Mutating an antibody Fv against a Bacillaceae DUF1934 protein

The target is a DUF1934 domain-containing protein from Bacillaceae, possibly just one domain of it. The site spans several strands and their loops, mixing aromatic and aliphatic side chains with charged ones. All structures and binding effects here come from a structure prediction model, not from measurements.

Target sequence: MSNQVLNVDISVDTEIKDPNGTEEVISRQEKGSYIQRGSLHLIKYKEEMEEVGVVHTTVIITGEKITLKREGPVKMHQVFRIGANTESIYRHPYGQFRMETRTNRMEYYKGEGNRSGKIFIQYEVVLNEDEPREHTLEMKFKEEDA

Starting Fv: VH: QVQLKQSDAELVKPGASVKISCKASGYDYIDYLMHWVKQKPEQGLDWIGYILLIFLYIKYNEKFKDKVTLTADKSSSTASMHLNSLTSEDSAVYFCKREEGHYFYWGQGTTLTVSS VL: DILMTQSHKFMSTSVGDRVSITCKASQDIGNLLAWYQQKPGRSPKVLIYSATNRYTGVPDRFTGSGSGTDFTLTISNVQSEDLTDYFCQQLVVNPVTFGVGTKLELK

In silico complex, binder last:
Amino acid sequence: MSNQVLNVDISVDTEIKDPNGTEEVISRQEKGSYIQRGSLHLIKYKEEMEEVGVVHTTVIITGEKITLKREGPVKMHQVFRIGANTESIYRHPYGQFRMETRTNRMEYYKGEGNRSGKIFIQYEVVLNEDEPREHTLEMKFKEEDA
Amino acid sequence: QVQLKQSDAELVKPGASVKISCKASGYDYIDYLMHWVKQKPEQGLDWIGYILLIFLYIKYNEKFKDKVTLTADKSSSTASMHLNSLTSEDSAVYFCKREEGHYFYWGQGTTLTVSS
Amino acid sequence: DILMTQSHKFMSTSVGDRVSITCKASQDIGNLLAWYQQKPGRSPKVLIYSATNRYTGVPDRFTGSGSGTDFTLTISNVQSEDLTDYFCQQLVVNPVTFGVGTKLELK
């Protein structure tokens, strides 16, 4: 089992289809770290805001599930597992959103030399028992150029 | 520091449609609620709805759901509100309000006048 | 829906006085209430969040108190620029609702 720590550039693209089929894409570019300890893979990054503070994101990749954990001025613990309906709370200072995640497809690929990788997840999100929305998340990481 | 700039005042005829925009400047963040609020002269504020940007989750006040469509475009940092089938009852000042953490940012307001 | 009631639409005062503006929620909202000031032709300006916390840059003569269903905005040493509209907002549930406002005017 290899152990590895890389400084990485991270792109996160989330495509969301509303119930009427309209598609929107939310894209982010971040810097962070990739950490491998045996079969455990972690991606960590942060989003800094001048006034509200810092959101710390950890993506935890195991053979059977992927967990997206966000902490700071908001809190979220989203679990992706094929064929499962997982529950979590998205905590915002002025509200809690009960979130159901139904994972339809989940893939994790490593690039050449283990210096890059890609996560691909297709899932539905139901917030507060409202209508489901289809999500496609693509997260890519690549070792920073020296 | 986030600043919200709304589109200019509109004068429109009954039956038309209008789009009011709200462009954000400052830092880039996705965990905010963008609210829209209506204020008629000498009256209180009516909440229209919001977008929770991270999920593009839209919640409407039921009284506005057939009047209003909310959208957001992350690439241009712009939220928009489309009002259809305008009547004189839609004449008001409309505000966007960005809520993140304990911080509230208000646009300057857009005056809509529906006149025959 | 949570109804936010401000029992006085108008209140008269003098510069230098102490005035209290009330807001009642139709059900328990804990401390999830904000107070706003709005001058004519301007957008609302937040004064108090979470019922008691003064927003950045707000003078210390503005004080929020209460929890549950009964909330108060107190203005000590009223200044001439304070003679304007004040309203509350609950932040707990949709639809988000506002009080109709209290206009503070010169006696």

H: and L: mark the binder's heavy and light chains, each numbered sequentially, and unprefixed residues are the target's. Each variant is built on the running best, initially the starting Fv.

The first variant combines Y to L at position H:29 with I to V at H:54. The tyrosine rests against M49 and V52, the isoleucine against Y90. Its predicted association is strongly disfavored relative to the running best, and no reliable pose emerges. Both side chains shrink, so lost hydrophobic packing is plausible, though either could be responsible.

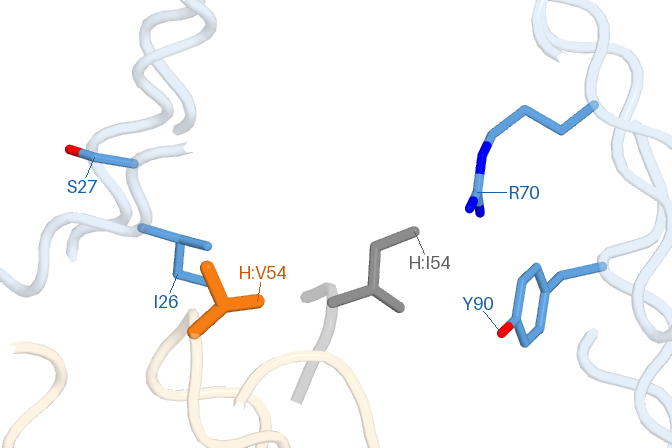
I to V at H:54 on the earlier design's pose, near I26, R70 and Y90, with the old side chain gray, the new one orange and target residues blue. In every panel, a dashed line is a polar contact in that particular model; the text counts only contacts that most of the models share.

Next come D to V at H:31 and L to I at L:32. The aspartate lies near like-charged E47, salt-bridges R70, touches V74, and hydrogen-bonds to Y90 and, through backbone, H92. The leucine contacts Y94. Predicted affinity drops sharply, and the binding mode is uncertain. Valine cannot replace the carboxylate's polar bonds, a likely cost, although the light-chain mutation may contribute.

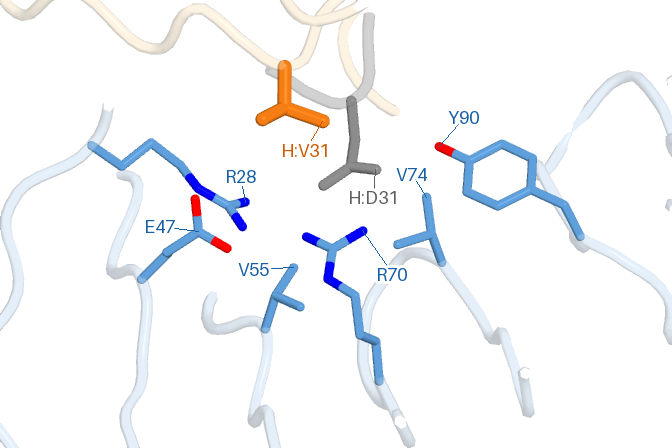
D to V at H:31 on the earlier pose, near E47, R70, V74 and Y90.

H to K at H:102 replaces a histidine that lies against Y94 and hydrogen-bonds to it. This variant is predicted to be a weaker binder than the running best. The lysine finds no lasting contact. H:L33 and H:H35 pick up Y94 and H:L53 replaces H:L56 on I26, while H:Y27 loses M49 and H:I54 loses Y90. A flexible lysine probably fits the tyrosine less well than a flat ring does.

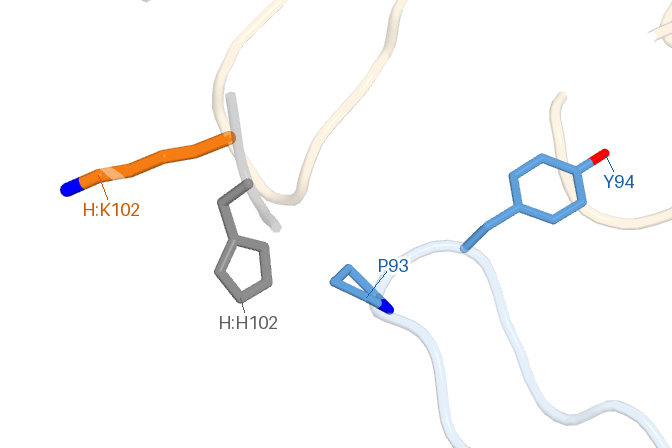
H to K at H:102, beside P93 and Y94.

E to R at H:100 reverses the charge of a residue touching V52. The modelled association is heavily disfavored, with no dependable pose. Nearby E50 and E51 might seem to invite a cation, and the contacts don't explain the result. Arginine may simply be too long here.

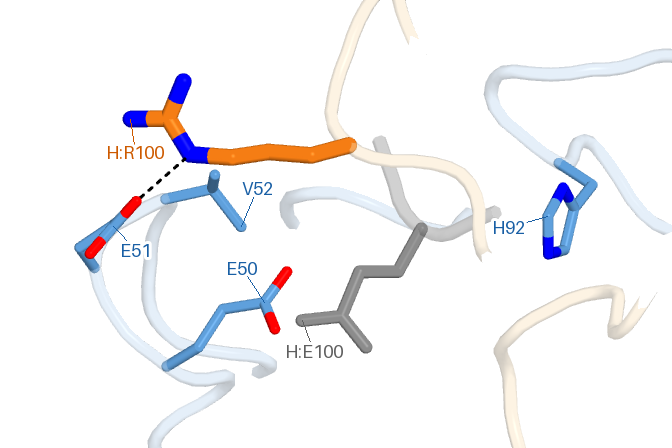
E to R at H:100, with E50, E51, V52 and H92.

Now take D to L at H:31, the partner of R70 and Y90, with L to Y at H:53, which only grazes I26. Affinity is expected to fall steeply, and the model cannot place the Fv reliably. Leucine, like valine, offers R70 no countercharge, but the bulkier tyrosine could also interfere.

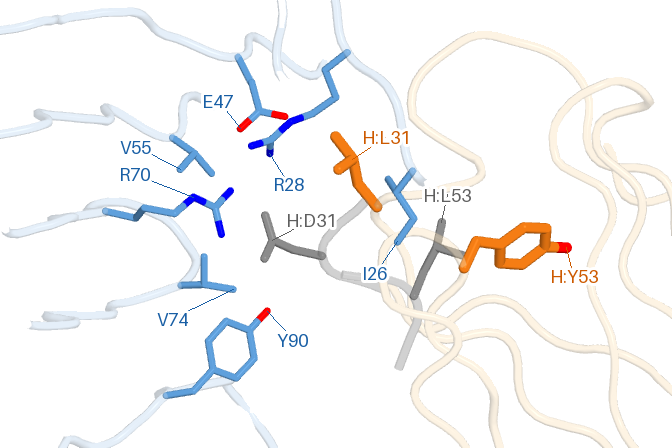
D to L at H:31 and L to Y at H:53 on the earlier pose, near I26, R70 and Y90.

Y to R at H:50 and Y to E at H:105 replace tyrosines that respectively lean on F97 and hydrogen-bond to E51. The prediction is a much weaker binder with no settled pose. Arginine may suit F97 poorly and glutamate may repel E51, but the effects can't be separated.

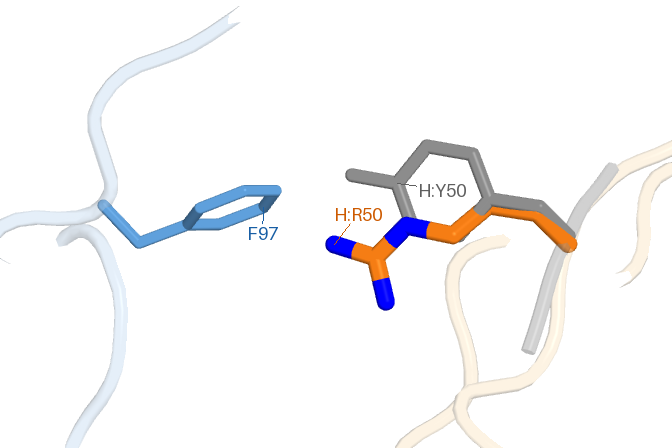
Y to R at H:50 on the earlier pose, beside F97.

I to V at L:29 and N to D at L:31 alter CDR-L1 residues with no consistent target contact. The predicted association is favored, so this becomes the running best. Neither new residue engages the target, while H:E99 gains H92 and H:L56 loses I26. The contacts offer no clear explanation, and any benefit is presumably indirect.

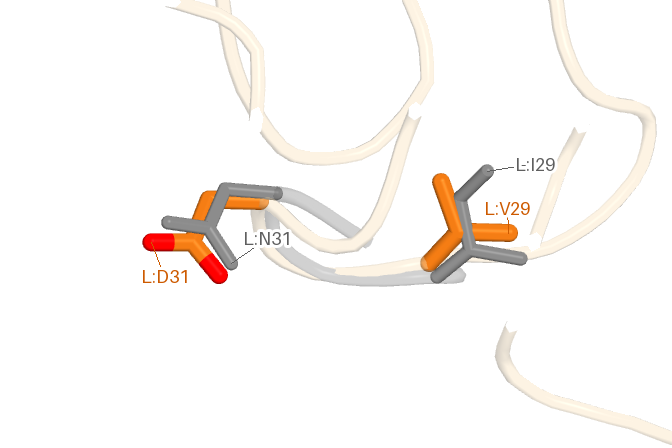
I to V at L:29 and N to D at L:31, with no target residue close enough to draw.

On that background, Y to L at H:29 is paired with E to G at H:99. The tyrosine covers M49, V52 and V55, and the glutamate touches H92 and Y94. Computed affinity decreases greatly, leaving no trustworthy pose. Leucine may underfill the tyrosine's patch, while glycine removes a side chain and could loosen CDR-H3.

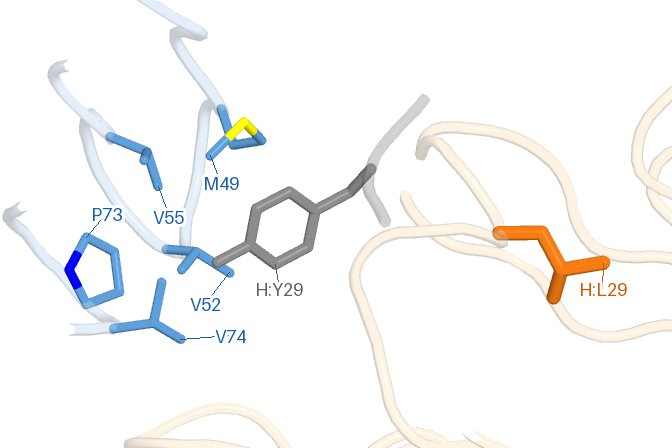
Y to L at H:29 on the earlier pose, near M49, V52 and V55.

Then come D to N at H:31, still paired with R70 and Y90, and F to W at H:104, which contacts Y94. The model expects a far weaker binder and gives no convincing pose. Asparagine keeps the size but loses the charge, so all three replacements tried are consistent with the salt bridge mattering. None comes alone, though, and here tryptophan might crowd Y94.

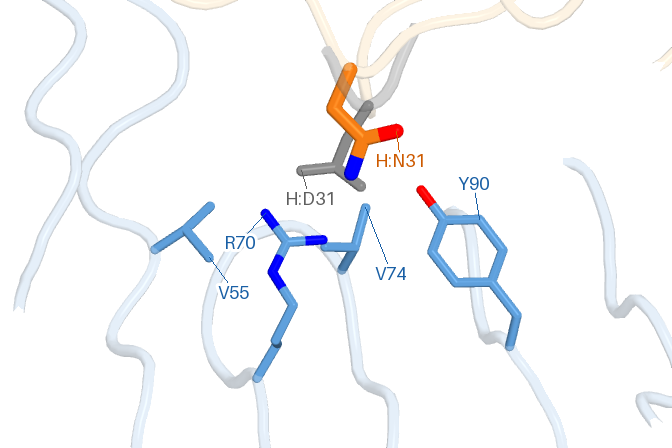
D to N at H:31 on the earlier pose, near R70, V74 and Y90.

I to E at H:30 changes a residue lying against R28. Association is strongly disfavored in the prediction, and the pose is unresolved. Although glutamate could in principle pair with arginine, the isoleucine's nonpolar packing appears more useful.

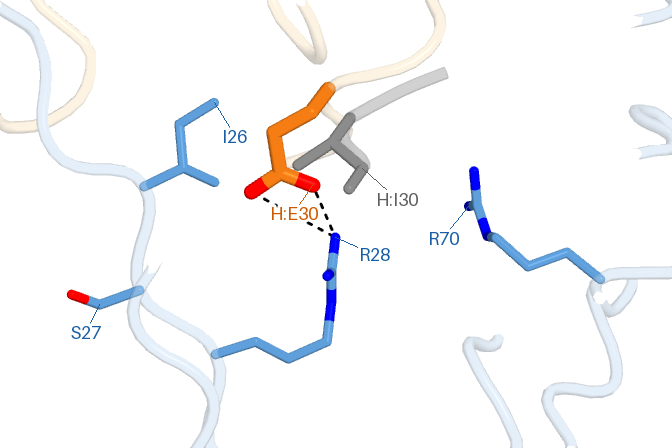
I to E at H:30, with I26, S27, R28 and R70.

The next variant has Y to W at H:103 and P to S at L:95. The tyrosine contacts E51 and V52 and hydrogen-bonds to the E51 backbone, while the proline has no regular target partner. Predicted affinity increases, and both mutations join the running best. Tryptophan keeps the tyrosine's interactions, and serine stays off the target. L:V93 gains Y94 and G95, and H:L33 replaces H:E99 against H92, but the hydrogen bonds from H:D31 to H92 and H:Y57 to D130 disappear. A broader ring or a more flexible CDR-L3 could account for the gain.

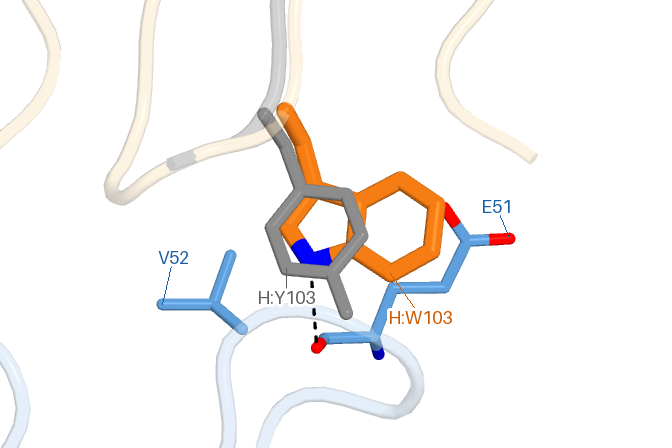
Y to W at H:103, beside E51 and V52.

Y to H at H:29 comes with F to I at H:55. The tyrosine sits on M49 and V52, the phenylalanine among M76, Y90, M99 and L127. This is modelled as a much weaker binder, without a credible pose. Both hydrophobic patches probably prefer a large aromatic, though neither mutation is isolated.

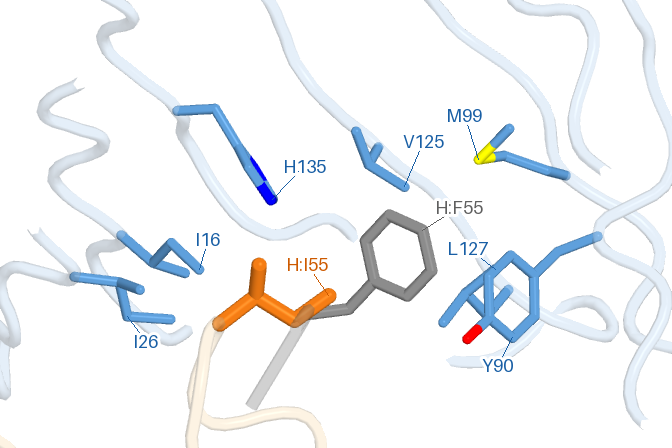
F to I at H:55 on the earlier pose, near Y90, M99 and L127.

V to N at L:92 changes a residue that just brushes Y94. Its computed association is favored, making it the running best. The asparagine also only skims Y94, but nearby L:N94 gains a hydrogen bond to the Q96 backbone. The mutation may help CDR-L3 settle against the target.

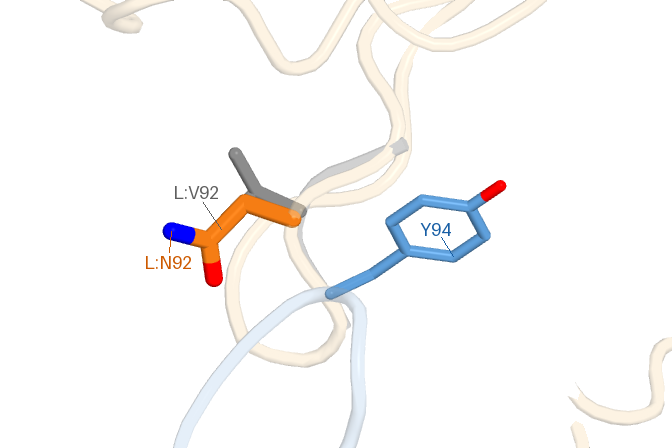
V to N at L:92, beside Y94.

Y to D at H:50 and G to F at H:101 replace the tyrosine on F97 and a glycine in glancing contact with V52, P93 and Y94. Affinity is predicted to plunge, with no well-defined pose. Aspartate, like arginine earlier, gives up ring-to-ring packing, and phenylalanine may not fit the glycine's space. Either could explain it.

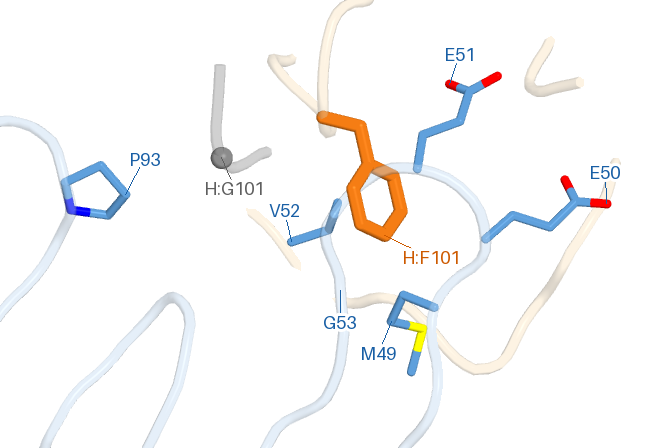
G to F at H:101 on the earlier pose, near E51, V52 and P93.

The best design overall therefore carries H:W103, L:V29, L:D31, L:N92 and L:S95. It is predicted to bind far better than the starting Fv, with a confidently modelled interface.

Final Fv: VH: QVQLKQSDAELVKPGASVKISCKASGYDYIDYLMHWVKQKPEQGLDWIGYILLIFLYIKYNEKFKDKVTLTADKSSSTASMHLNSLTSEDSAVYFCKREEGHWFYWGQGTTLTVSS VL: DILMTQSHKFMSTSVGDRVSITCKASQDVGDLLAWYQQKPGRSPKVLIYSATNRYTGVPDRFTGSGSGTDFTLTISNVQSEDLTDYFCQQLNVNSVTFGVGTKLELK

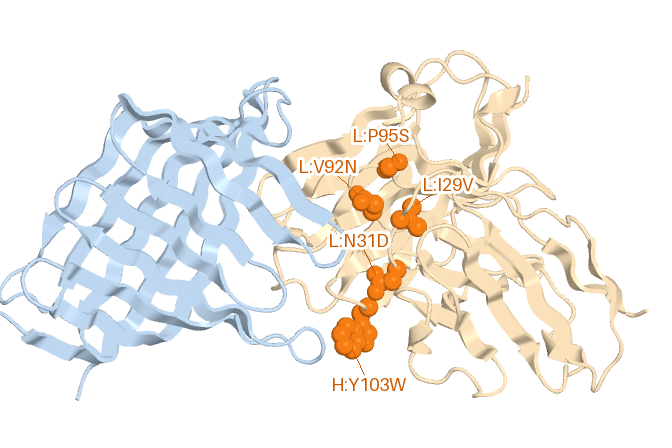
The final complex, with the target pale blue, the binder pale orange and side chains that differ from the start as orange spheres.

For this target, the predictions favor large aromatics on the hydrophobic patches: H:Y29 on M49 and V52, H:Y50 on F97, and H:F55 among M76, Y90, M99 and L127. They also favor H:D31 facing R70 and Y90, and H:W103 against E51 and V52. Those preferences all rest on paired mutations. Single mutations support nonpolar H:I30 against R28, H:H102 on Y94, glutamate over arginine at H:100, and asparagine at L:92.

In the final model, H:F104, L:L32 and L:L91 also surround Y94. CDR-L3 adds packing and a backbone hydrogen bond to Y94 through L:V93, plus hydrogen bonds from L:N94 to N128 and the Q96 backbone. The predictions argue for keeping the heavy-chain core and tuning its edges, and against shrinking the aromatics, neutralizing H:D31 or adding a charge merely because an opposite one lies nearby.